# Fitting a nanobody to a bacterial DUF2283 protein

The surface this nanobody covered was a stretch of β-strands and adjoining loops on a bacterial DUF2283 domain-containing protein. It was rich in acidic side chains, with aromatic and small nonpolar residues among them. The structures described here were computer models, and every effect on binding was predicted from them rather than measured.

Target sequence: MKITYDSQADALYIGLRDTQAHDNVDIEEGVSADLDTAGHVIGFEILDASKRLTPAELHSLHVENLTILPGDEAARVP

Starting nanobody: DVQLQASGGGSVQAGGSLRLSCVASQNLSSFTIVGWYRQVPGSQRERVALIGSKRIDYAGSVEGRFTISRDNAKNSIYLQMNNLKPEDSAVYYCRARNNFAYWGQGTQVTVSS

The predicted pose of the binder on its target:
């Protein structure tokens, strides 16, 4: 998964797959999904990203992943 | 390698019209969203018009006056600008994106009162 920000367009892109999009459909104003030829989502575009996120949020990415390893307490809180 | 060549800028009096063109070096259908942005010195680029396969989006300040279109056979994107106002003066940039974004060099539009 690759996340990019075009600061000149103020556009955030979340790429799920590195394949060519066949189509693009709106989810809501300024938020759309790229589709492959089979209709599966391969990426999301978020326009006006600086109006949705603070500067700190735009410059940082917090990833909270579940690692499939024995004893990863962060992923298995009862 | 993607090249975008913007042209058609110039000087015009308020109320006049201009037509911008942007030619892509690749098949235009390989881009999911194409469009135009503009920039006044000292400001960020402002979205003007975007065109995808099924939708067109205009900035409110230009809606009803500007028309975006594409001609896939000529690998070209057009912006017809009618009823131009001095506040439309800017450098206009075309942008084409798939999972990456590519920018053309700007073309200057100057509208005098």

Numbering runs sequentially along each chain, without an antibody numbering scheme. All swaps were made in the binder, and each variant was built on and compared with the best design so far, called the reference.

## 1. S30N/K54R/N98Q

With S30N/K54R/N98Q, the binder was predicted to grip the target more loosely than the starting design did. Position 30 in CDR1 still only grazed target Gln20, while Arg54 in CDR2 kept the salt bridge to target Asp23. In CDR3, Gln98 settled against target Gln20 and Ala21, but its neighbor Asn99 gave up target Tyr13 and Asp18 for the Thr19 backbone. No single swap could be blamed, and the set was dropped.

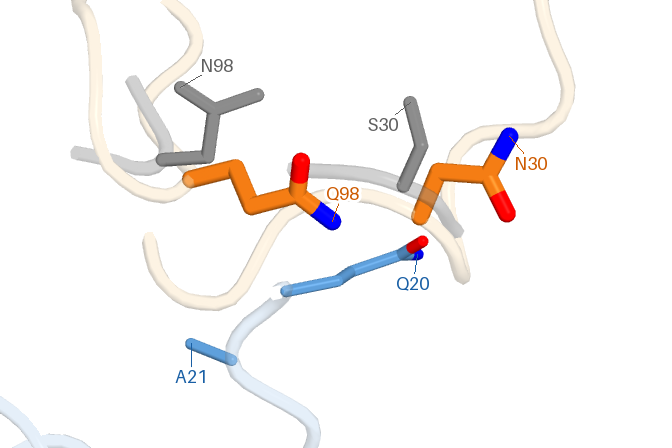
N98Q and S30N near target Gln20 and Ala21, with old side chains gray, new ones orange and target residues blue. Here and below, any dashes link polar atoms that lie close in one sampled model; the discussion ignores those that don't recur across predictions.

## 2. R97K

Introducing R97K weakened predicted binding. Arg97 in CDR3 had packed against target Tyr13 and formed salt bridges with Asp34 and Glu45. The lysine variant could not be placed reliably on the target, hinting that positive charge alone did not replace arginine's broad guanidinium group.

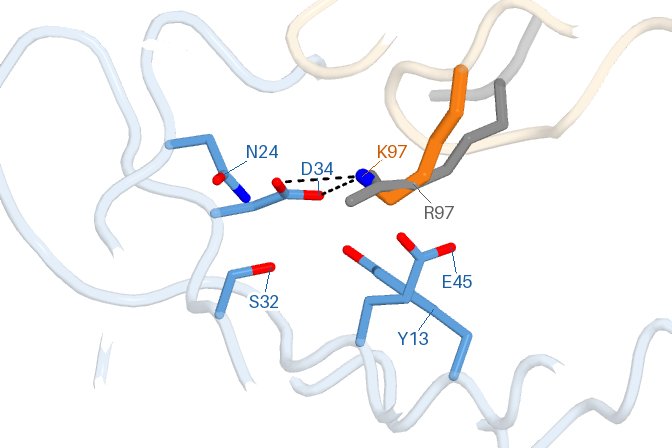
R97K with target Tyr13, Asn24, Ser32, Asp34 and Glu45.

## 3. K54R

For K54R alone, the computed result was a gain. Arginine preserved lysine's packing and salt bridge with target Asp23 and also reached Val25, which plausibly explained the benefit. This became the reference, and it suggested that the first variant had suffered from its other swaps.

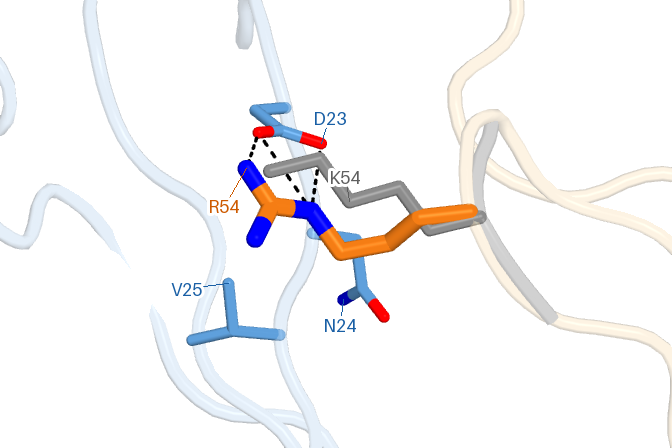
K54R beside target Asp23, Asn24 and Val25.

## 4. N99D

N99D lowered the expected affinity. Binder residue 99 still lay against target Tyr13, but its hydrogen bond to Asp18 gave way to a probably repulsive pairing of negative charges. Farther off, framework Arg47 lost target Leu47 and Asp48, and binder Arg54 lost Val25.

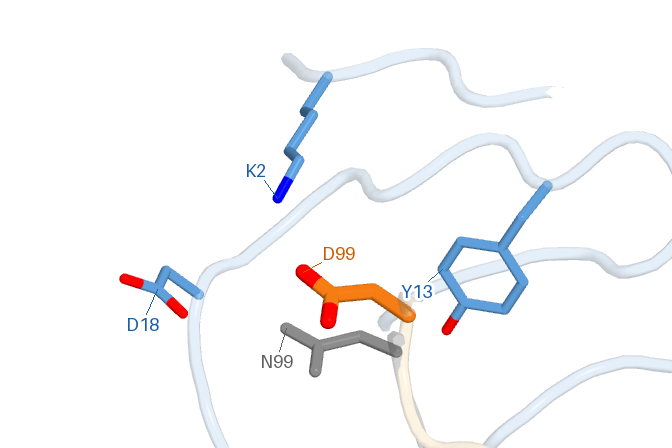
N99D with target Lys2, Tyr13 and Asp18.

## 5. S30I/T32L/N99Q

Under S30I/T32L/N99Q, modelled affinity rose. Ile30, like serine, only brushed target Gln20. In CDR1, Thr32 had rested on target Ala21 and Asn24, whereas Leu32 covered Asp23, Asn24 and Asp34. The longer Gln99 stayed on target Tyr13 and exchanged the Asp18 hydrogen bond for bonds to the backbone of Arg17 and Thr19.

Binder Ser53 also gained a bond to the target's Asn24 backbone, although binder Arg95 lost its salt bridge to Glu45. The swaps shared the credit and were carried forward together.

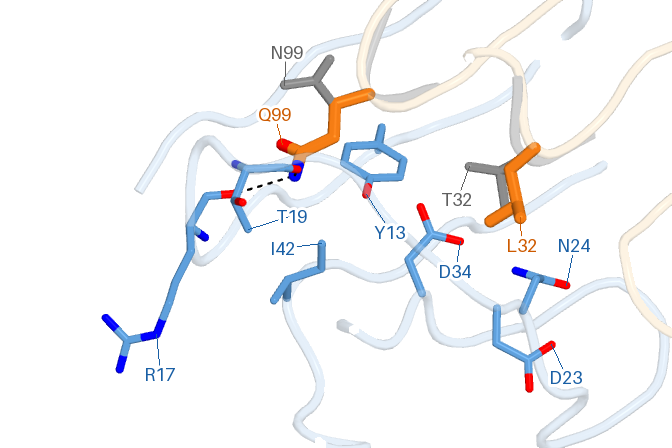
T32L and N99Q with target Tyr13, Arg17, Thr19, Asp23, Asn24, Asp34 and Ile42.

## 6. S53K

Once S53K was made, the predicted grip became far looser. Ser53 in CDR2 had hydrogen-bonded to target Asp23 and the Asn24 backbone. Despite the nearby acid, lysine yielded no trustworthy model of the complex, perhaps because a long side chain did not suit such close-range bonding.

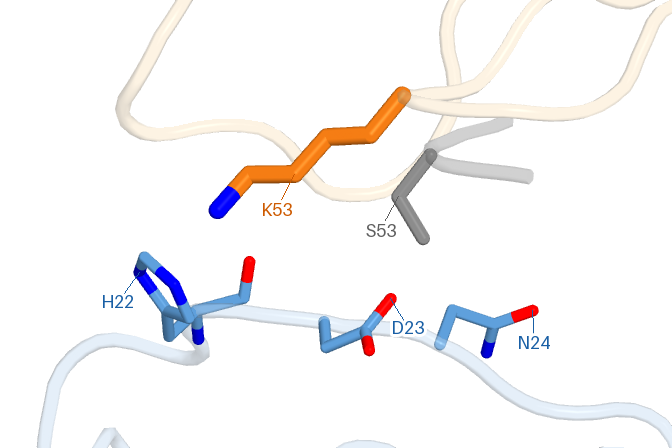
S53K, laid onto the earlier design's pose, with target His22, Asp23 and Asn24.

## 7. R95K

When R95K was introduced, computed binding fell sharply. Arg95 in CDR3 had formed a salt bridge with target Asp6 and leaned on Ala9. Lysine kept the charge but left the binding orientation uncertain, so arginine's reach and shape probably mattered here too.

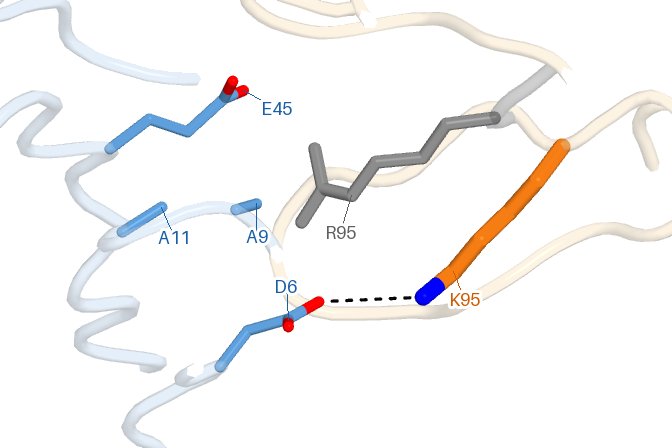
R95K with target Asp6, Ala9, Ala11 and Glu45.

## 8. S53Y

The prediction for S53Y was a loss relative to the reference. Tyrosine has a hydroxyl, but at the end of a bulky ring, and it made no lasting contact in place of serine's bonds to target Asp23 and Asn24. Gains elsewhere, including binder Arg95's restored salt bridge to target Glu45, apparently did not compensate.

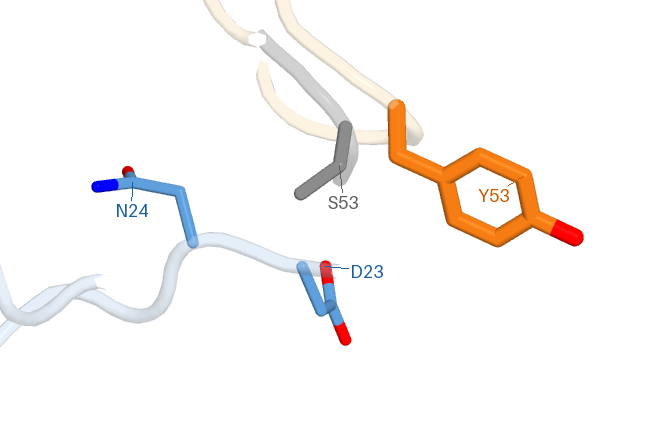
S53Y beside target Asp23 and Asn24.

## 9. S29I/S53G/Q99R

S29I/S53G/Q99R reduced the expected affinity. Position 29 in CDR1 had no stable target contact before or after, and Gly53, lacking a hydroxyl, merely skimmed target Asn24. Arg99 stayed on target Tyr13 and formed a salt bridge with Asp18, but lost glutamine's backbone bonds and approached the positively charged Lys2. The lost hydrogen bonds and the repulsion could each have contributed.

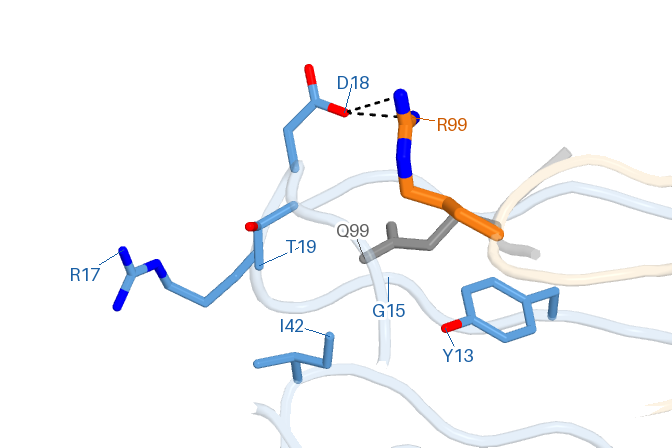
Q99R with target Tyr13, Gly15, Arg17, Asp18, Thr19 and Ile42.

## 10. F100L

Under F100L, predicted affinity moved upward. Both side chains at this CDR3 position only grazed target Lys2, so the benefit was probably indirect. Binder Asn98 now packed against target Gln20 and Ala21, and binder Leu32 reached His22, while binder Arg55 lost its packing on Asp26. The smaller residue may have let the loops settle differently, and this variant became the reference.

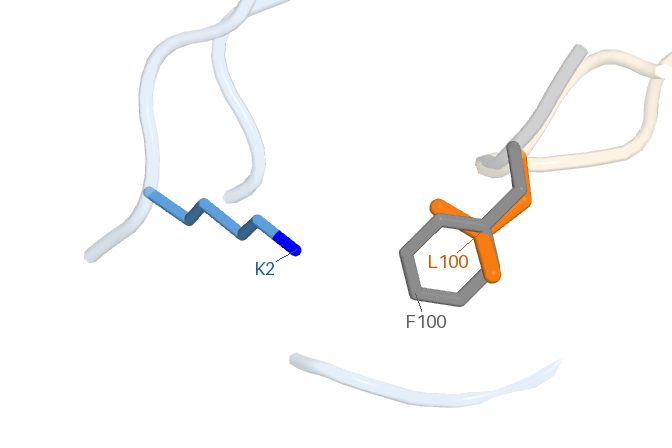
F100L near target Lys2.

## 11. L32N

With L32N in place, the binder was predicted to hold the target much more loosely. Leucine had lain across target His22, Asp23 and Asn24. Asparagine hydrogen-bonded to His22 and the Ala21 backbone but left Asp23 and Asn24, and binder Ser53 lost its bond to Asp23. The new polar contacts seemed a poor trade for leucine's broader packing.

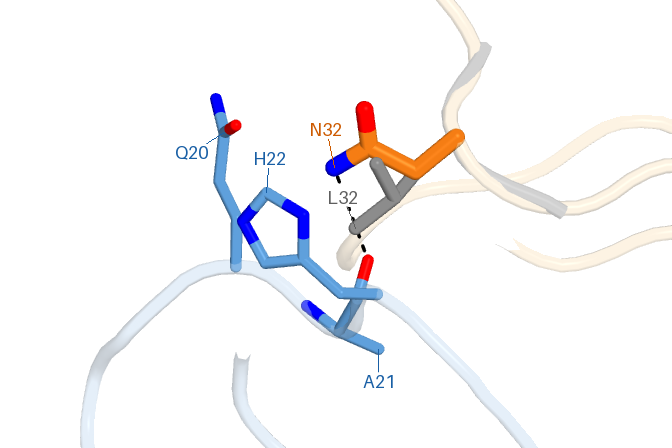
L32N, with the old binder laid onto the new pose, near target Gln20, Ala21 and His22.

## 12. R97T

Introducing R97T greatly weakened modelled binding. Short, neutral threonine could not form arginine's salt bridges to target Asp34 and Glu45, and it scarcely reached the latter. Binder Ser53 also let go of target Asp23. Together with the lysine result, this pointed to a need for both charge and geometry.

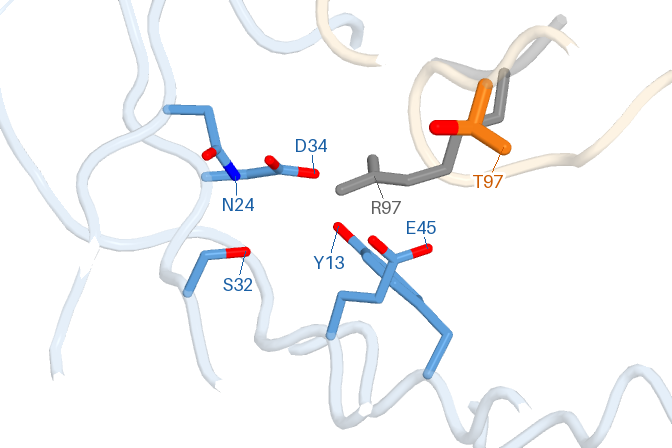
R97T with target Tyr13, Asn24, Ser32, Asp34 and Glu45.

## 13. R95H

For R95H, the computed result was a large loss. Histidine, shorter and mostly uncharged, kept neither the salt bridge to target Asp6 nor the packing on Ala9. Binder Asn98 also came away from target Gln20 and Ala21, suggesting that Arg95 helped hold CDR3 in position.

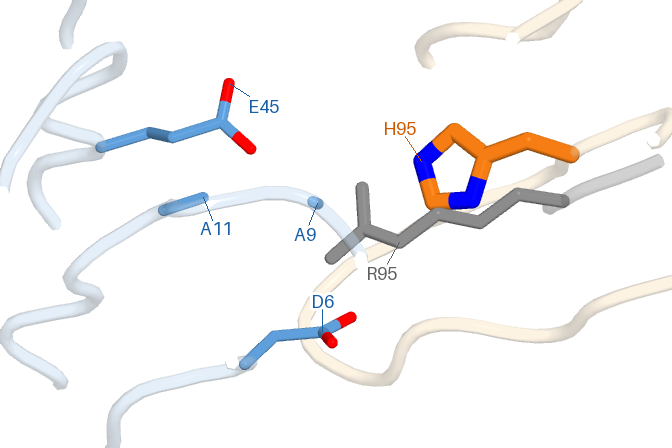
R95H with target Asp6, Ala9, Ala11 and Glu45.

## 14. N98I

N98I weakened predicted affinity. In the reference, Asn98 packed against target Gln20 and Ala21 and hydrogen-bonded to the Ala21 backbone. Isoleucine's side chain could not make that bond, and it left this target loop for a glancing contact with Asp34, which likely explained the drop.

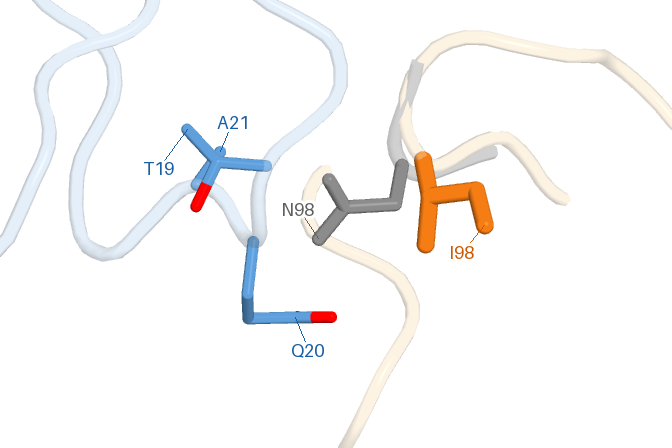
N98I near target Thr19, Gln20 and Ala21.

## 15. L100I

Under L100I, expected affinity was essentially unchanged. Leucine's faint contact with target Lys2 disappeared, consistent with a position that contributed little directly. The reference kept Leu100.

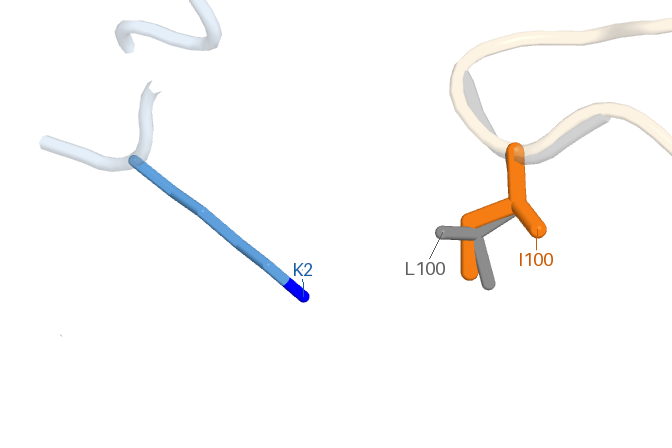
L100I near target Lys2.

## 16. Q99L

Once Q99L was made, the modelled grip loosened greatly. Leucine packed against target Asp18 and Thr19 but left Tyr13 and could not reproduce glutamine's bonds to the Arg17 and Thr19 backbone. Binder Leu32 also lost target His22. This site appeared to reward a neutral amide over nonpolar bulk.

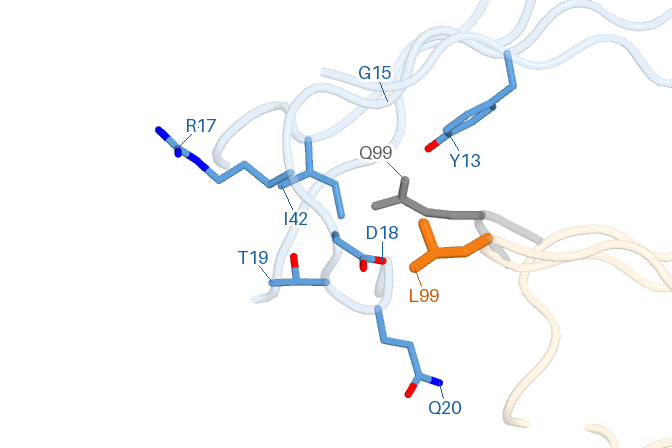
Q99L with target Tyr13, Gly15, Arg17, Asp18, Thr19, Gln20 and Ile42.

## What this target wants from a binder

The best design was variant 10, carrying S30I/T32L/K54R/N99Q/F100L. It was predicted to bind far better than the starting nanobody, with a confidently modelled interface.

Final nanobody: DVQLQASGGGSVQAGGSLRLSCVASQNLSIFLIVGWYRQVPGSQRERVALIGSRRIDYAGSVEGRFTISRDNAKNSIYLQMNNLKPEDSAVYYCRARNQLAYWGQGTQVTVSS

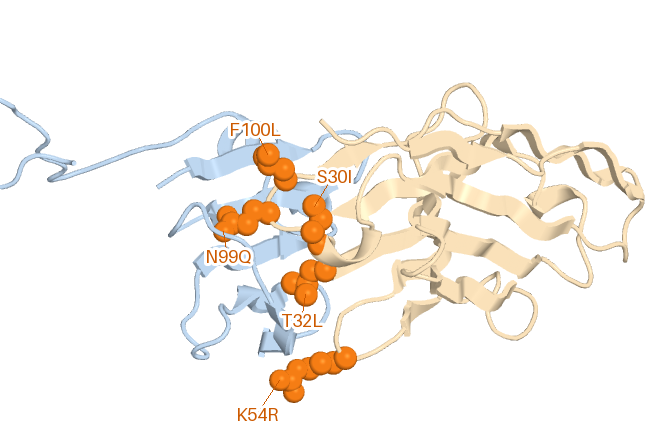
The final complex, with the target pale blue, the binder pale orange and side chains that differ from the start as orange spheres.

The predictions favored arginines facing the target's acids: binder Arg95 against Asp6, Arg97 against Asp34 and Glu45, and Arg54 against Asp23. Lysine did less well at each. Other contacts persisted but were never varied: binder Arg55 with target Asp26, Arg47 with Leu47 and Asp48, and the framework's Tyr37, Arg45 and Trp103 around target Asp6, Gln8 and Ala9.

Along target residues 17 to 24, the models preferred neutral polar side chains that could reach the backbone, namely binder Ser53, Asn98 and Gln99, alongside Leu32 for packing. Leucine or isoleucine suited binder position 100 better than phenylalanine, while Ile30's own contribution was never established.

The predictions argued against replacing Arg95 or Arg97, adding bulk at 53, putting asparagine at 32, or making 98 or 99 hydrophobic. They also disfavored a negative charge at 99, and possibly a positive one, since that position sat near both target Asp18 and Lys2.